User: How can a nanobody grip a patch where exposed hydrophobic side chains lie among acidic ones? The target is an AraC effector-binding domain-containing protein from a Candidatus Bathyarchaeota archaeon.

Target: METAVLFDEMEPVIGQLEKVSLIGYVSTVDKSNAEEEETITSELIERLLGKWERVQGIQDDCIYMMWAWDNRIEGTDKEDMFIGFRVSDDSKAPDDMVKKTLPKGGYAVYSMNPAEIEPETWDKMYKQLFSKESGLEESAPFMLQRHVSEEQVDIYIPVKEAEEKPE

Starting nanobody: QVQLVESGGGLVQPGGRLRLSCAASGFTRSPNIMQWYRQSPGTERELVAAILIQFDVADYGDSVKGRFTISRDNAKTTVYLEMNSLKPEDTATYYCSAPDGPDQYWGRGTQVTVSS

Modelled complex:
Amino acid sequence: METAVLFDEMEPVIGQLEKVSLIGYVSTVDKSNAEEEETITSELIERLLGKWERVQGIQDDCIYMMWAWDNRIEGTDKEDMFIGFRVSDDSKAPDDMVKKTLPKGGYAVYSMNPAEIEPETWDKMYKQLFSKESGLEESAPFMLQRHVSEEQVDIYIPVKEAEEKPE
Amino acid sequence: QVQLVESGGGLVQPGGRLRLSCAASGFTRSPNIMQWYRQSPGTERELVAAILIQFDVADYGDSVKGRFTISRDNAKTTVYLEMNSLKPEDTATYYCSAPDGPDQYWGRGTQVTVSS
């Protein structure tokens, strides 16, 4: 086994996944303001931990973060951030929380060490995943992060086969 | 097999301090959340402290906030509860708890008695 790892080789697993239900909190985050993002993230994680006993049907102790840009105001860096737990499909969110769904479908899944993620990682990942050579395109305007441990985060990107046009 | 083993309980005078330990083993994956609960006779079990290990974030019951601290070792296999300024009301059996998937596991508990 090699002792040095080059982080330029990000190879996802492409597959079909079943629906996943999530319960948690949503906030709008200005992505151009790293201090705001960190503050909001920390506050929501603390609130989420305090809700462990009140959320029924929790399926694991991973933290699920979903970033969505389908409601983004054009010309801004504001995105919706969801932070929550995975729950059984029939679980009902408490009044102060929301329920979200990771829809059944095709996903590219990257498993990475969070300590190795840098600001440019995201742009590089998307550029590589949706290059002409990949044959893939984005199927929905969100990303899900499954935070498993200090050493592992799984990144789910919704994908579908790209439509090709003959030249 | 999943095991949670508490230790460090005992008899202490009011205003004293104790340190509880919880060793976790047999989990398919090391827990990301570990918790301390306590229960006195005739009462319901209550959450004392919880830690989300990955983010090093802690939460505490109102009655112990500012007096108790939850922490973990470098190997992430042992979680501690530092108890300061102990009061007679803190007398209880203290349980370590952690999930593995959808299931919650419990230790056998360790007794803390605060009495003059």

Model: It has to cover Ile45, Leu49 and Trp52 on the target's helices while accommodating the charges of Glu46, Glu53, Asp61 and Glu150. All structures and outcomes here are predictions, with no measurements behind them. Numbering is sequential along each chain, not by an antibody scheme. Mutated residues are the binder's, and the partners they touch are the target's.

User: In CDR2, Leu52 touches Leu49 and Ile63, while Gln54 hydrogen-bonds to His147 and the Ser149 backbone. Verdict on L52M with Q54L?

Model: Predicted to be beneficial, so this variant becomes the current lead. Met52 also reaches Ile45, and Leu54 gives up the hydrogen bonds but adds Ile63. The extra nonpolar contact may help, though neither mutation can be credited alone.

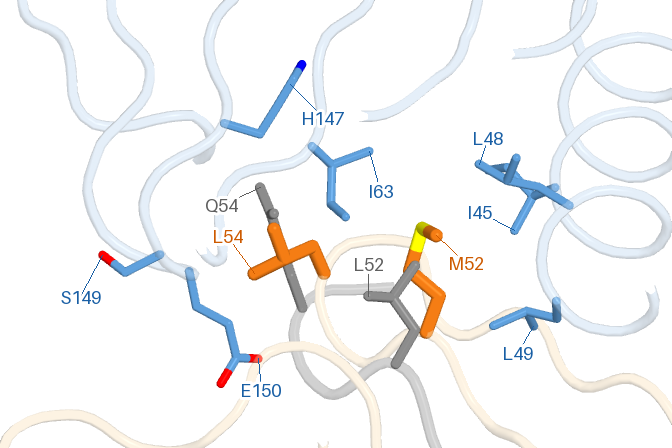
Q54L and L52M near target Ile45, Ile63 and His147, with old side chains gray, new ones orange and target residues blue. These views use one predicted model apiece and draw its polar contacts as dashes; the text counts only contacts that most of the models share.

User: Gln35 grazes Trp52, Phe55 rests against Ile45, Ile63, Met65 and His147, and Pro102 in CDR3 skims Gln59. Are Q35V, F55L and P102S bad news for binding?

Model: Yes, very bad in the prediction. No reliable bound structure emerges, so the cause cannot be traced.

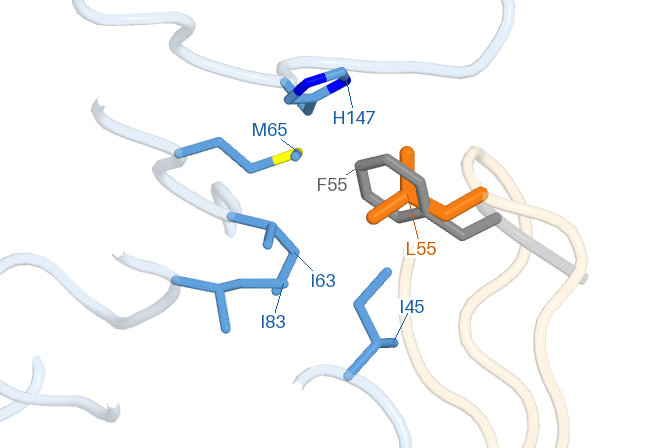
F55L near target Ile45, Ile63, Met65 and His147.

User: Ile53 contacts Glu150, Ala58 brushes Glu46 and Leu49, and Asp100 lies near the like-charged Asp61. What is the net effect of I53P, A58P and D100E?

Model: Essentially none is predicted, and the current lead stays. All three new residues touch the target only lightly, suggesting peripheral positions.

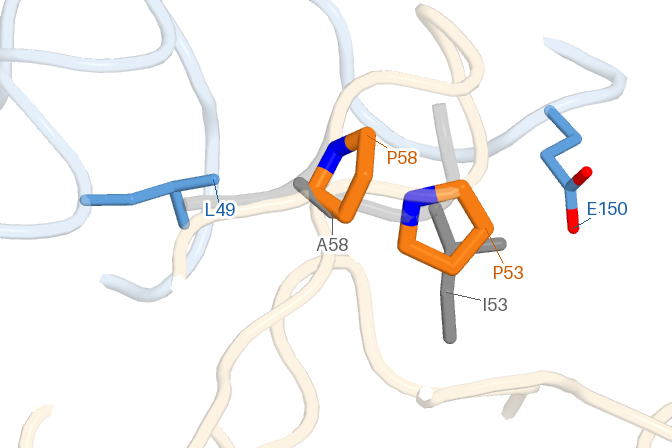
A58P and I53P near target Leu49 and Glu150.

User: Met52 covers Ile45, Leu49 and Ile63, Leu54 spans Ile63, His147, Ser149 and Glu150, and Asp100 neighbors Asp61. Is binding impaired by M52L, L54N and D100L?

Model: No, predicted binding is preserved, without displacing the current lead. Leu52 keeps methionine's partners, Asn54 retains only Ser149 and Glu150, and Leu100 makes no lasting contact. Relief of charge repulsion might offset the lost packing.

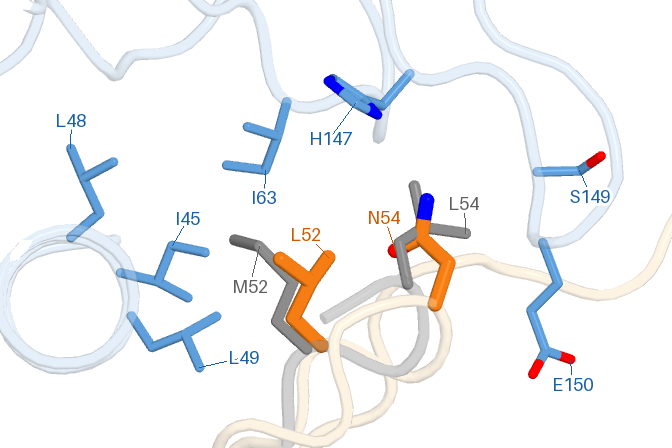
L54N and M52L near target Ile45, Leu49, Ile63 and His147.

User: Arg29 in CDR1 forms a salt bridge with Asp61 and a hydrogen bond to the Val148 backbone. Ile53 meets Glu150, and Asp59 lies against Glu46 and Leu49. Evaluate R29F, I53L and D59E.

Model: This variant probably underperforms the current lead by a wide margin. Phe29 has no stable partner, Leu53 grazes Glu150, and Glu59 behaves like aspartate. Losing arginine's charge and hydrogen bonding is the likeliest cause.

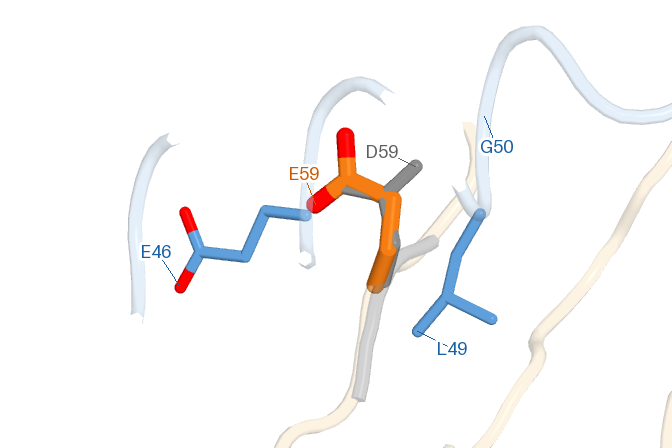
D59E near target Glu46, Leu49 and Gly50.

User: Phe55 sits against Ile45, Ile63, Met65 and His147, and Ala58 skims Glu46 and Leu49. What do F55L and A58G do to the interaction?

Model: They are predicted to loosen it greatly, leaving no dependable pose. F55L now appears in two large losses, so leucine may fit this spot poorly, though glycine could also make CDR2 too flexible.

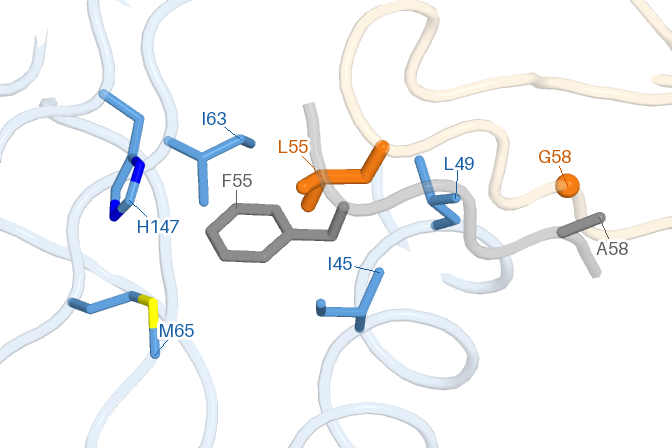
F55L and A58G near target Ile45, Leu49, Ile63 and His147.

User: Ile51 brushes Leu49, Ile53 contacts Glu150, and Ala58 grazes Glu46 and Leu49. Verdict on I51L, I53V and A58S?

Model: Beneficial by prediction, and all three carry forward into the current lead. Their own contacts hardly change, but binder Phe55 gains Thr41, and binder Gly101 forms a backbone-to-backbone hydrogen bond with Asp61. The loops may sit better, although that bond also appears in the neutral proline variant.

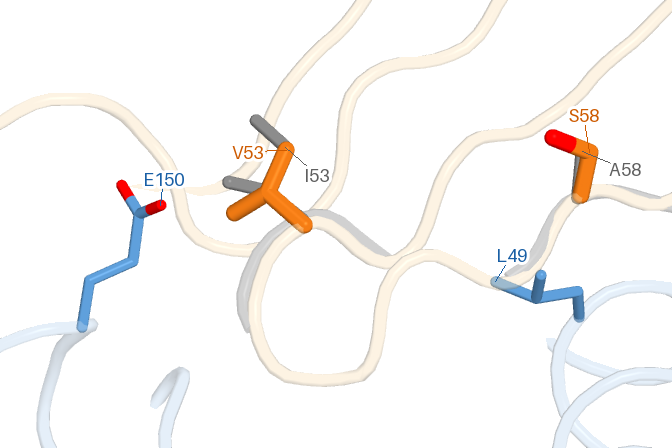
A58S and I53V near target Leu49 and Glu150.

User: Ile33 lies against Trp52 and Phe85, Gln35 skims Trp52, and Ala50 touches Leu49. Are I33K, Q35L and A50R bad news?

Model: Yes, the predicted loss is large, with no credible complex. Two long, charged side chains plausibly suit this hydrophobic surface poorly, despite the acids around it.

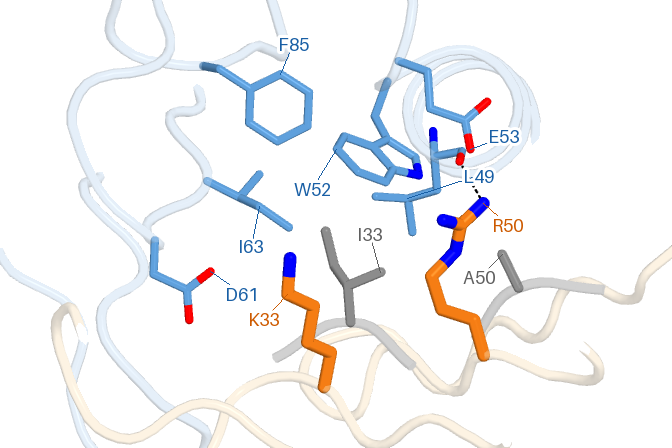
I33K and A50R near target Leu49, Trp52 and Phe85.

User: Leu54 spans Ile63, His147, Ser149 and Glu150, Ser58 brushes Glu46 and Leu49, and Gly101 bonds to the Asp61 backbone. What is the net effect of L54P, S58N and G101S?

Model: A net loss in predicted binding. Pro54 keeps only His147, Asn58 stays peripheral, and Ser101 meets Asp60 but loses the backbone-to-backbone bond. Binder Arg29 also loses its salt bridge, so several changes may contribute.

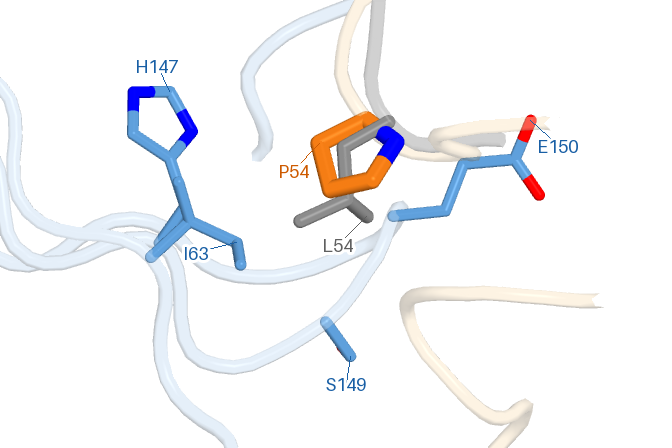
L54P near target Ile63, His147, Ser149 and Glu150.

User: Arg29 holds Asp61 and Val148, and Gly101 also bonds to Asp61. Is binding impaired by R29Y and G101R?

Model: Yes, severely in the model. Tyr29 touches only Ser149. Arg101 forms its own salt bridge with Asp61 and reaches Trp52, yet loses the backbone pairing. A positive charge here apparently cannot make up for what is lost.

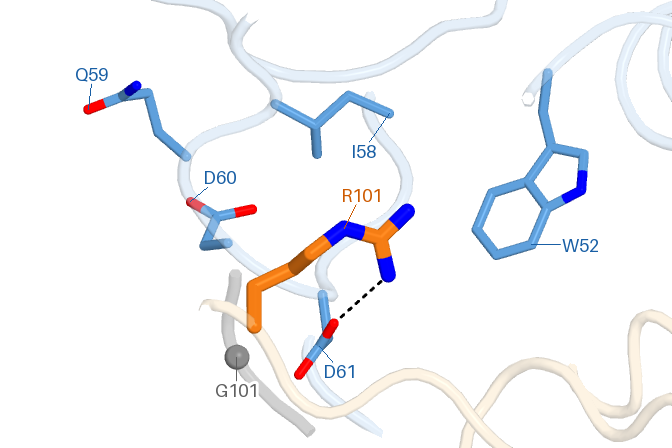
G101R near target Trp52, Ile58, Asp60 and Asp61.

User: Phe55 covers Thr41, Ile45, Met65 and His147, while Ser58 grazes Glu46 and Leu49 and Asp59 lies against them. Evaluate F55N, S58Y and D59F.

Model: This variant probably matches the current lead, which stays. Asn55 keeps only Ile45, Tyr58 makes little contact, and Phe59 adds Gly50 while removing a negative charge beside Glu46. That may compensate, so the ring at 55 seems dispensable in some settings.

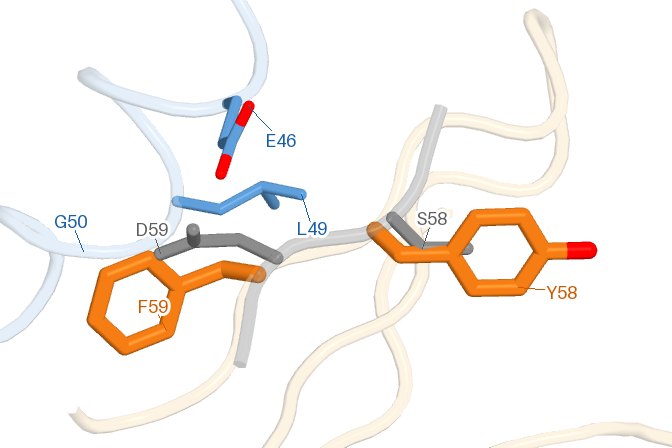
D59F and S58Y near target Glu46, Leu49 and Gly50.

User: Asn32 hydrogen-bonds to the backbones of Asp61 and Val148, Ser58 skims Glu46 and Leu49, and Gly101 pairs with Asp61. What do N32A, S58Y and G101R do to the interaction?

Model: They are expected to loosen it sharply, and no trustworthy pose remains. Tyr58 is tolerated in the previous variant, so suspicion falls on losing the amide or the glycine.

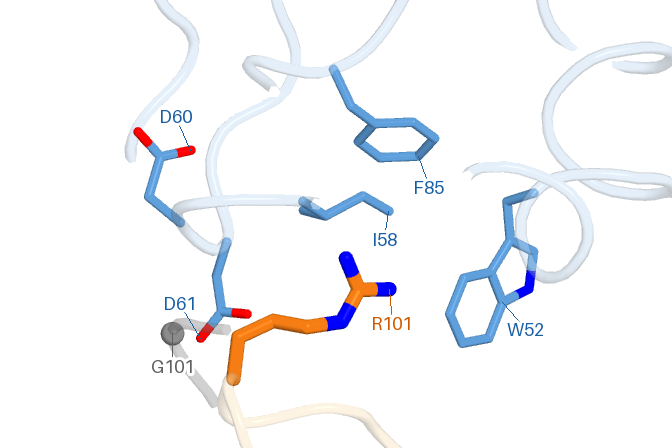
G101R near target Trp52, Asp60, Asp61 and Phe85.

User: Ile33 touches Trp52 and Phe85, Val57 fits against Ser42, Ile45 and Glu46, and Gly101 bonds to Asp61. Verdict on I33R, V57Y and G101L?

Model: Predicted to be detrimental. Arg33 gains a salt bridge with Glu53 but leaves Phe85, Tyr57 shifts toward Leu49 and Gly50, and Leu101 reaches Trp52 but drops the Asp61 bonds. The larger side chains may push the binder out of register.

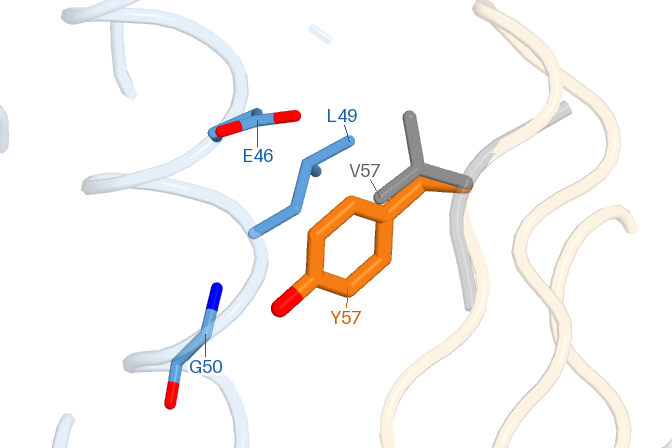
V57Y near target Glu46, Leu49 and Gly50, with the old binder overlaid on the new pose.

User: Leu51 grazes Leu49, Val57 meets Ser42, Ile45 and Glu46, and Gly101 pairs with Asp61. Are L51V, V57W and G101D bad news?

Model: Yes, the model shows a steep drop and no convincing bound arrangement. Tryptophan may crowd the helix, and aspartate may repel Asp60 and Asp61.

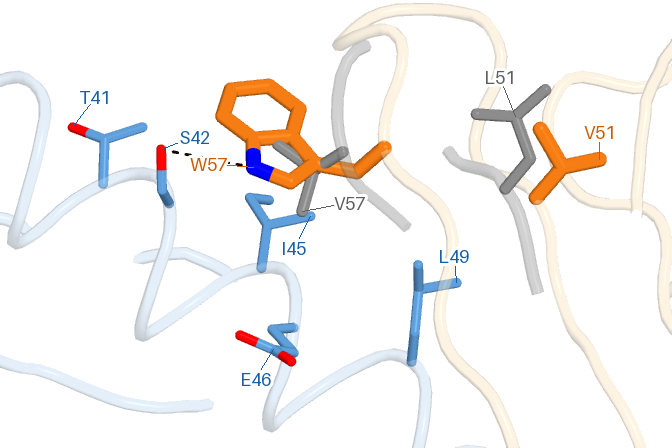
V57W and L51V near target Ser42, Ile45, Glu46 and Leu49.

User: Met52 covers Ile45, Leu49 and Ile63, Ser58 brushes Glu46 and Leu49, and Pro99 touches Trp52 and Asp61. What is the net effect of M52N, S58A and P99L?

Model: A net gain in predicted binding, making this the current lead. Asn52 keeps Ile45 and Leu49, Ala58 remains peripheral, and Leu99 contacts Trp52 and Asp60. Leucine may cover the tryptophan better, but the contacts do not clearly explain the gain.

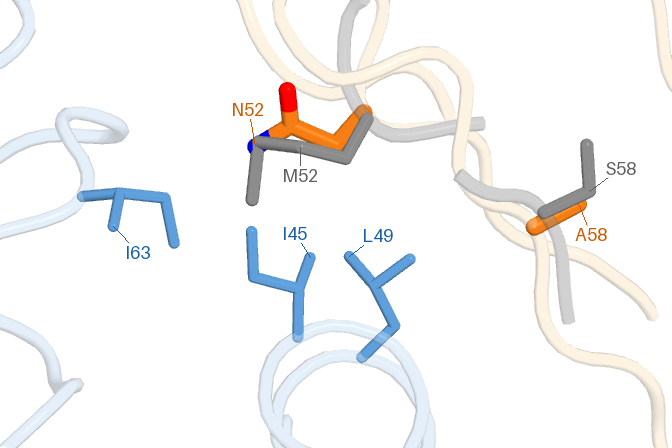
M52N and S58A near target Ile45, Leu49 and Ile63.

User: Which design is best overall, and what does this target want?

Model: That last variant, predicted to bind far better than the start, carries I51L, L52N, I53V, Q54L and P99L.

Final nanobody: QVQLVESGGGLVQPGGRLRLSCAASGFTRSPNIMQWYRQSPGTERELVAALNVLFDVADYGDSVKGRFTISRDNAKTTVYLEMNSLKPEDTATYYCSALDGPDQYWGRGTQVTVSS

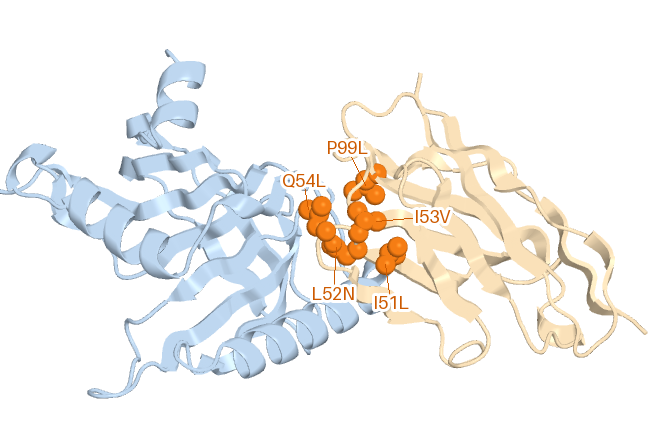
The final complex, with the target pale blue, the binder pale orange and side chains that differ from the start as orange spheres.

The predictions favor a hydrophobic center on the binder: Ile33 and Leu99 against target Trp52, small Ala50 against Leu49, and compact Val57 and Phe55 against Ile45. Around it, binder Arg29 and Asn32 engage target Asp61, while framework Arg72 and Lys76 pair with Glu150. Binder positions 52 and 54 accept leucine or asparagine, and 53 and 58 allow some variety.

They disfavor aromatics at binder positions 29 and 57, positive charges at 33 and 50, leucine at 55, and replacing Gly101. Every variant combines mutations, so these preferences remain inferences.